Mutating a nanobody against a Tsi6 family immunity protein

The target was an immunity protein of the Tsi6 family, from Gammaproteobacteria. The site was a mostly helical surface with adjoining loops, including one near the C-terminus.

Target sequence: MDTAQQIEWAAKQVEALPHELSWRTSVLRQLQYCQAVLSGTEPPERLEELTMGIIAVRELEGWQPEELPSTISAVQYELQQRYLPYAAKVRLGIHRRT

Starting nanobody (VHH): QVQLQESGGGLVQAGGSLRLSCAASGNIFSGNLMGWYRQAPGKEREFVAAIQYNGITSYADSVKGRFTISRDNAKNTVYLQMNSLKPEDTAVYYCASVPFSYWGQGTQVTVSS

Residues were numbered sequentially along each chain, without an antibody scheme. On the target, the site took in a stretch from E48 to E61, a helical face from S70 to Q80, and L92 to R96. All structures and mutation effects were computed, not measured. Each mutant was made from the current lead, initially the starting nanobody, which could not be placed reliably on the target.

Q52N, in CDR2, was predicted to make the binder less potent than the current lead. It shortened an amide side chain by one carbon, but neither version had a dependable pose to explain the loss.

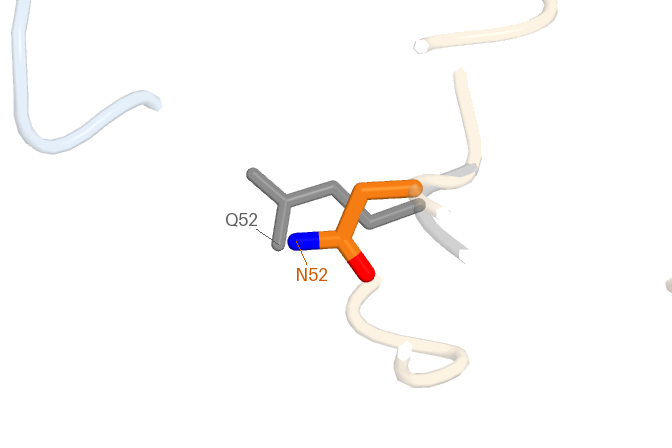
Q52N with the old binder laid onto the new pose, the old side chain gray and the new orange; target residues, blue in close-ups, were too distant to draw. Throughout, dashed lines are the polar contacts of just the one model drawn; the description keeps to bonds found in a majority of the models.

I51V, also in CDR2, probably left modelled recognition of the target about the same. The smaller valine only grazed target I54, and it was not carried forward.

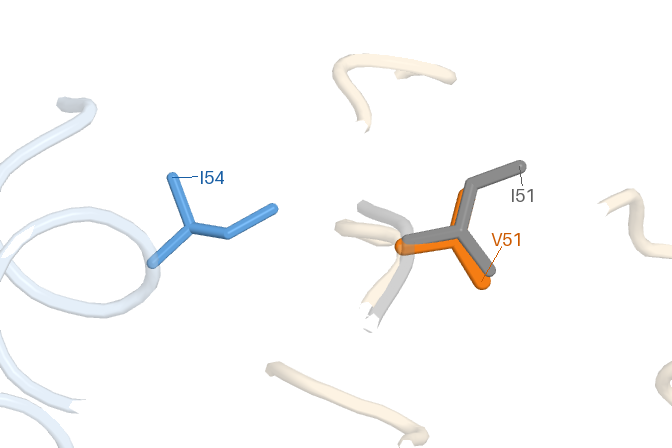
I51V beside target I54.

The Y53R mutant was expected to lose affinity. An aromatic CDR2 residue became long and positively charged, but the binding mode stayed uncertain and offered no explanation.

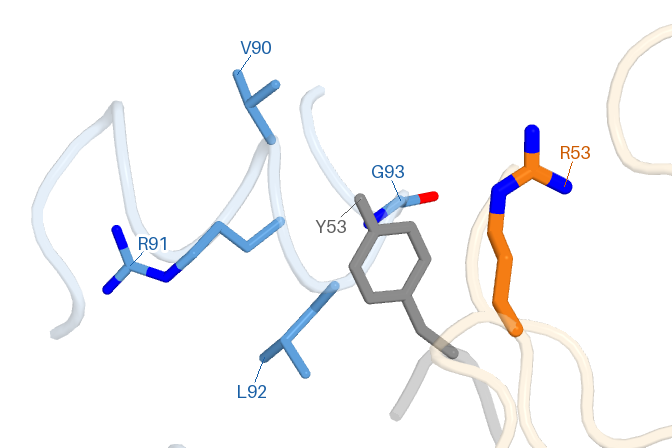
Y53R with target V90, R91, L92 and G93.

With L33Y in CDR1, the predicted complex was less stable. Tyrosine might have been too bulky in place of leucine, though there were no reliable contacts to check this against.

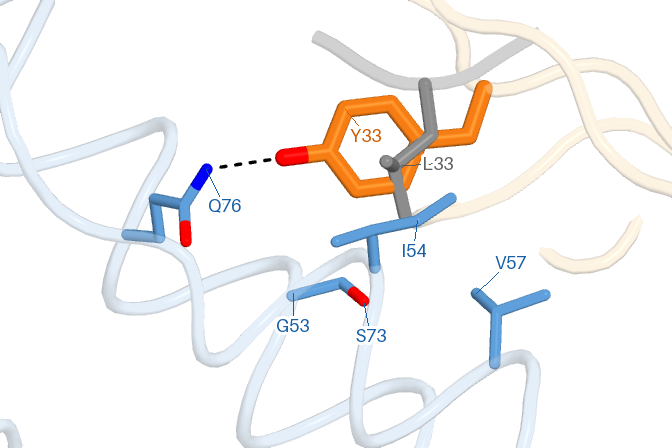
L33Y with target G53, I54, V57, S73 and Q76.

S58P, in CDR2, lowered the binder's predicted potency. Proline removed a hydroxyl and restricted the backbone, but with both poses unresolved, the cause remained open.

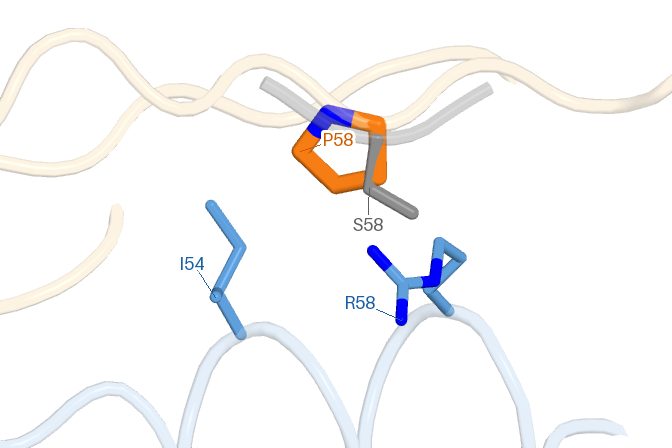
S58P beside target I54 and R58.

Y53H probably enhanced recognition, according to the prediction. The binder now had a credible pose, with H53 of CDR2 resting against target L92 and I94. The compact ring may have fitted these aliphatic side chains better than the larger tyrosine or the long, charged arginine. This mutant became the current lead.

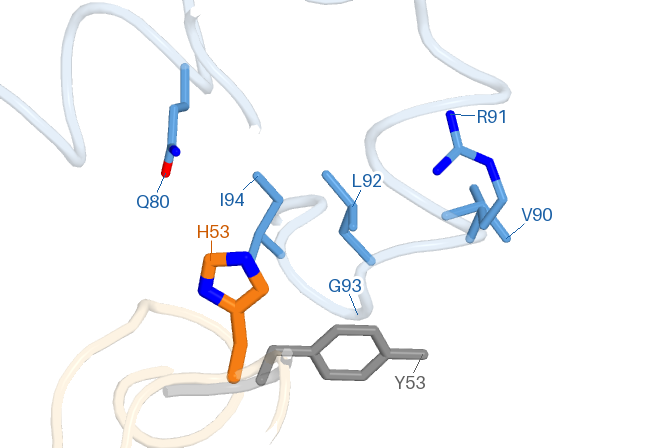
Y53H with target Q80 and V90 through I94.

The S30G mutant had lower predicted affinity than the new lead. In CDR1, S30 had brushed target G93, I94 and H95, while glycine made similarly faint contact with target Y77, Q81, I94 and H95. These contacts explained little, though glycine may have loosened the loop.

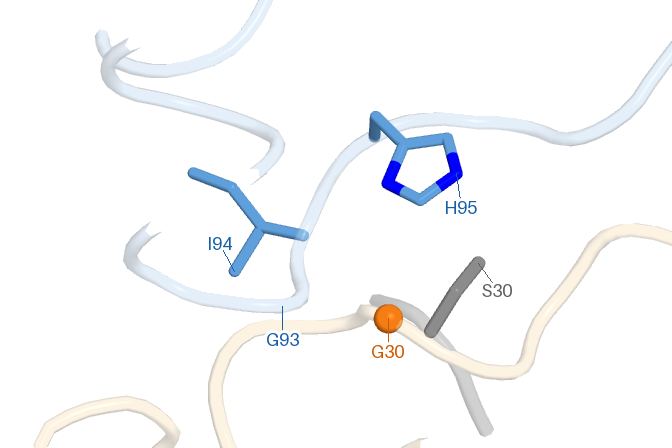
S30G with target G93, I94 and H95.

Once the binder acquired I56L, the modelled complex was less stable. I56 in CDR2 had packed against target I54, and with leucine the placement became uncertain. Since the two residues are equal in size, the position of the branch seemed to matter.

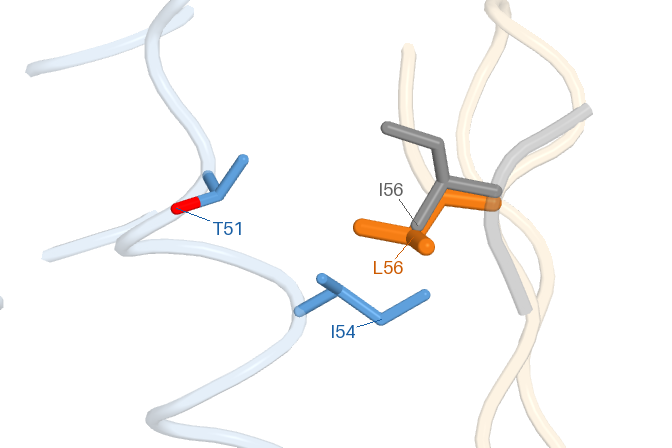
I56L beside target T51 and I54.

F100D, in CDR3, was predicted to weaken binding. F100 had lain against target Y77, and the mutant had no dependable pose. A small, charged aspartate was presumably a poor partner for that aromatic ring.

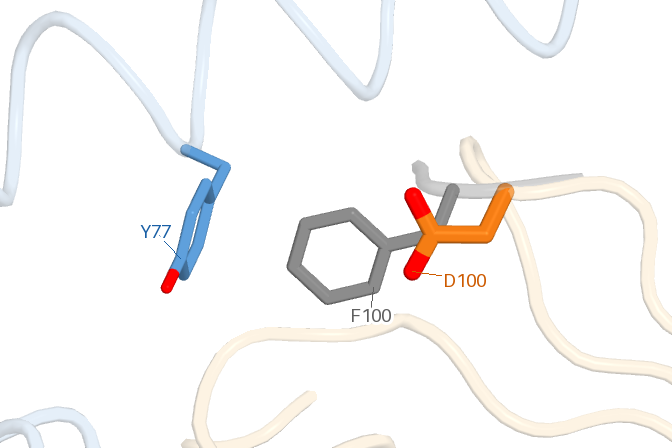
F100D beside target Y77.

F100Y probably impaired modelled recognition too. It kept the ring that had met target Y77, yet the pose again became unreliable. The added hydroxyl may have been hard to accommodate.

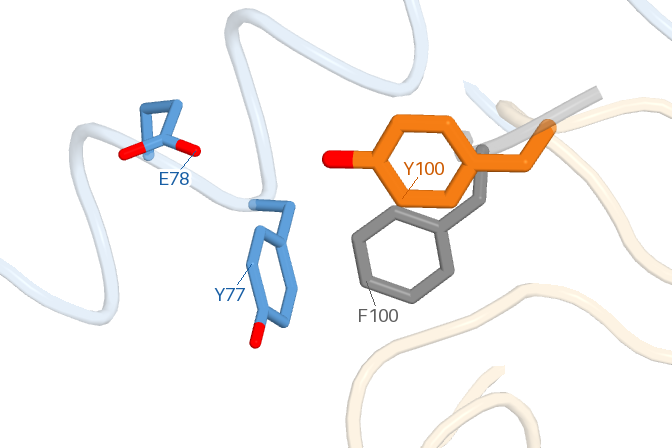
F100Y with target Y77 and E78.

The Y59R mutant was computed to lose affinity. Y59 in CDR2 had hydrogen-bonded through its backbone to target R58, whereas arginine held no consistent contact. It had the same backbone atoms to offer, so charge repulsion or a local shift may have broken the bond.

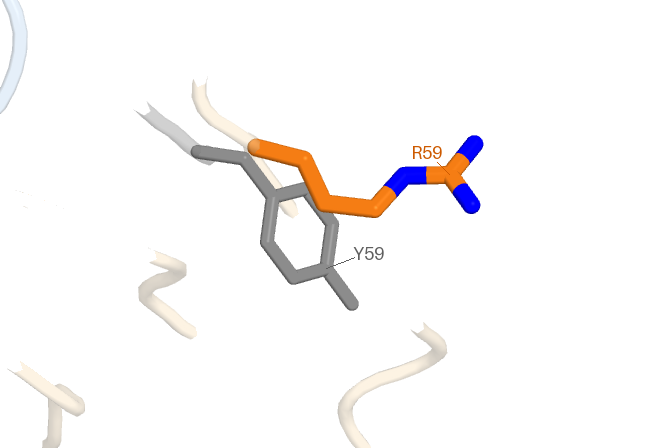
Y59R, with no target residue near enough to draw.

With I56N, the predicted complex was far less stable. Isoleucine's packing against target I54 gave way to an unresolved pose. The drop exceeded that for leucine, suggesting that this position needed nonpolar character as well as a particular shape.

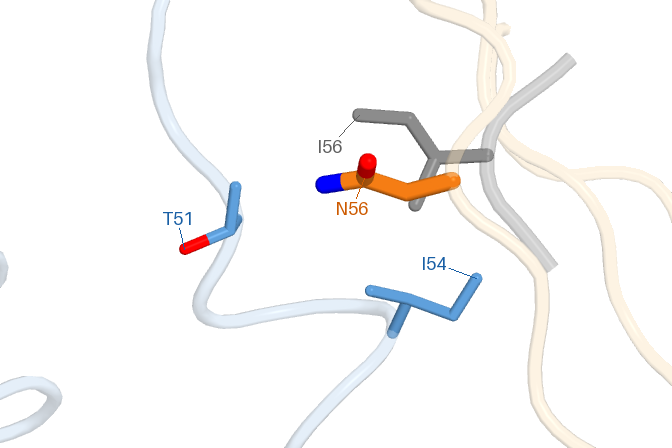
I56N beside target T51 and I54.

Q52L made the binder far less potent in the prediction. Q52 had both leaned on target I54 and hydrogen-bonded to target Q76, and the mutant could not be placed with confidence. Leucine lacked the amide, and the earlier asparagine lacked the reach, so both features probably counted.

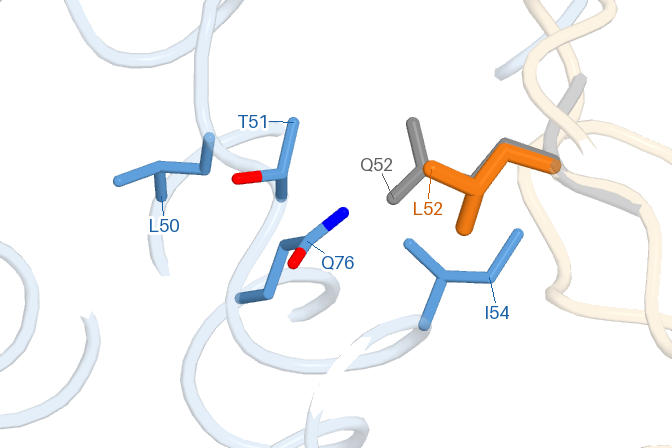
Q52L laid onto the earlier design's pose, with target L50, T51, I54 and Q76.

By the prediction, F100L probably impaired recognition. Leucine kept the position hydrophobic, but no trustworthy pose remained to show contact with target Y77. Together with aspartate and tyrosine, it pointed to a preference for a flat, wholly nonpolar ring.

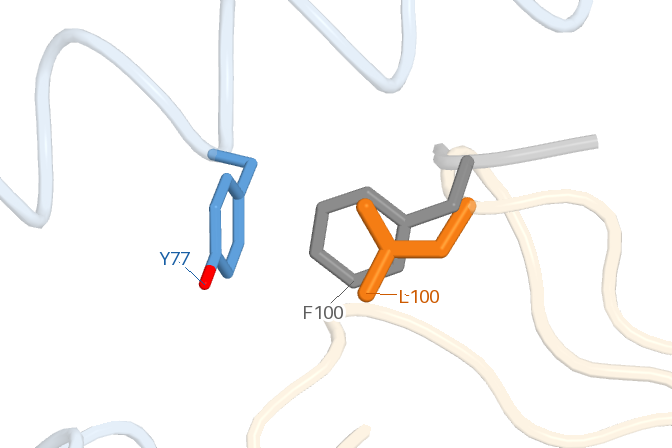
F100L beside target Y77.

The A50D mutant was expected to lose a great deal of affinity. A50 in CDR2 had sat against target I54, and aspartate left the binding mode undefined. Pressing a larger, charged group against that hydrophobic side chain was probably costly.

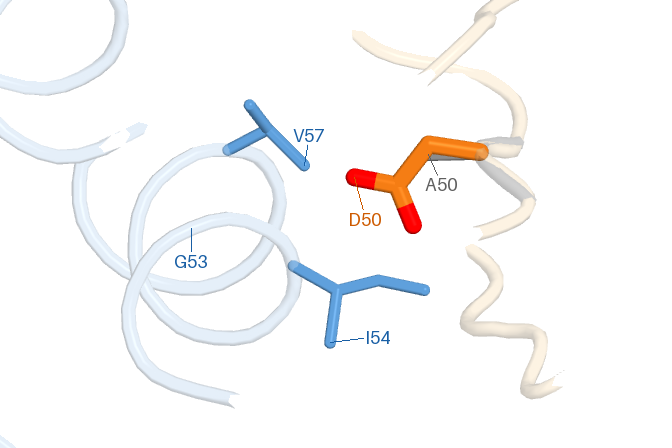
A50D laid onto the earlier design's pose, with target G53, I54 and V57.

With L33Q, the modelled complex became much less stable. L33 had covered target G53, I54 and V57, while the mutant had no reliable placement. This nonpolar patch seemed to suit a medium aliphatic side chain better than polar glutamine or the bulky tyrosine tried earlier.

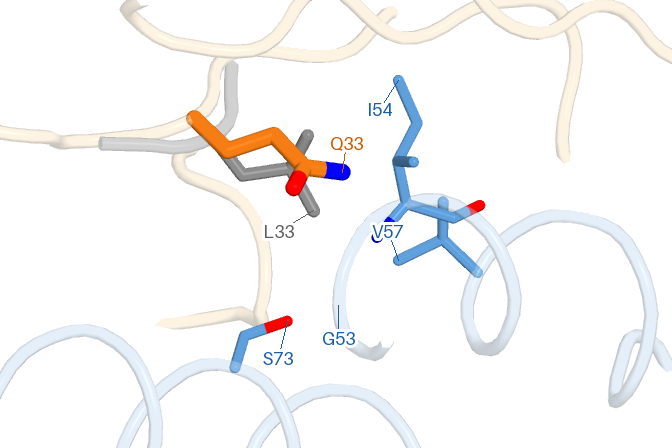
L33Q laid onto the earlier design's pose, with target G53, I54, V57 and S73.

V98F, in CDR3, was predicted to make the binder far more potent. Valine had packed only against target V57; phenylalanine kept that contact and reached target E61 as well. Elsewhere, binder S30, Y37 and Q52 gained hydrogen bonds to the backbones of target G93, V57 and I54, respectively, while binder F47 lost its contact with target V57. The larger ring may have filled spare room and settled the wider interface. This mutant, Y53H/V98F, became the current lead.

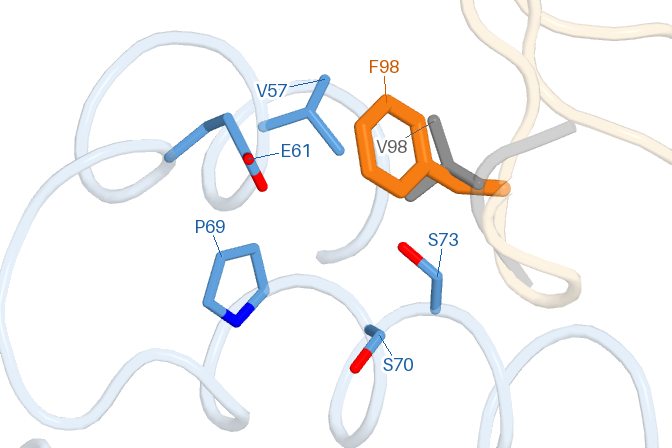
V98F with target V57, E61, P69, S70 and S73.

N32S, in CDR1, probably enhanced modelled recognition further. N32 had only skimmed target Y77, and serine made no lasting target contact, but neighboring binder G31 gained a backbone-to-backbone hydrogen bond with target G93. The benefit therefore seemed indirect, perhaps because a smaller side chain let the loop adjust. The mutation was kept.

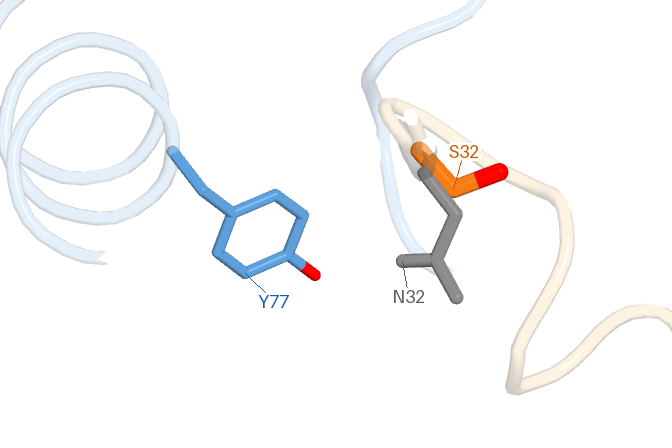
N32S beside target Y77.

The best design overall was N32S/Y53H/V98F. It had a confidently modelled interface and was predicted to bind far better than the starting nanobody.

Final sequence: QVQLQESGGGLVQAGGSLRLSCAASGNIFSGSLMGWYRQAPGKEREFVAAIQHNGITSYADSVKGRFTISRDNAKNTVYLQMNSLKPEDTAVYYCASFPFSYWGQGTQVTVSS

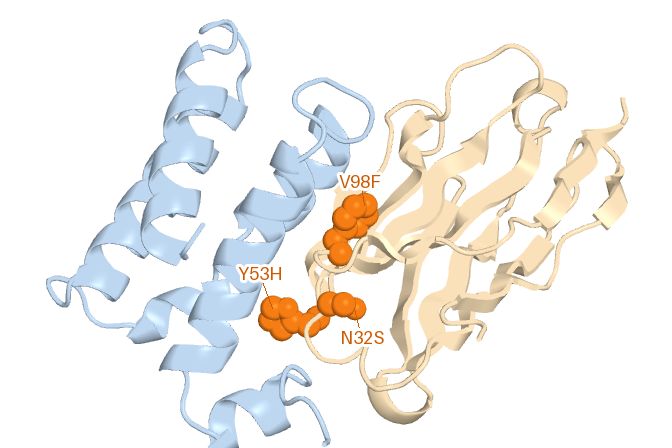
The whole final complex, with the target pale blue, the binder pale orange and the side chains that differ from the start as orange spheres.

Taken together, the predictions favored close nonpolar packing around target G53, I54 and V57. On the binder, that meant a medium aliphatic L33, a small A50, and a large aromatic F98 spanning target V57 and E61. They also favored a beta-branched I56, which lay against target T51 in the final complex. Two other binder rings served the rest of the site: a compact H53 against target L92 and I94, and a nonpolar F100 against target Y77.

The favored polar contacts included a full-length amide at binder Q52, bonding to target Q76 and the backbones of target L50 and I54, and a hydroxyl at binder S58 for target R58. In CDR1, S30 bonded to the backbones of target G93 and H95, and G31 to that of target G93, with a small serine preferred at binder position 32. Other contacts were modelled but never tested by mutation. Binder Y37, R45 and W103 surrounded target E61, with R45 forming a salt bridge, and binder F47 lay against target R58. Binder N54 bonded to the backbone of target E48, and binder P99 covered target S73, A74 and Y77.

The predictions disfavored polar or charged replacements at binder positions 33, 50, 56 and 100, arginine at 53 or 59, glycine at 30, proline at 58 and loss of the amide at 52. Even the conservative Q52N, I56L and F100Y fared worse, so this surface appeared to reward side-chain length and shape as well as matching polarity.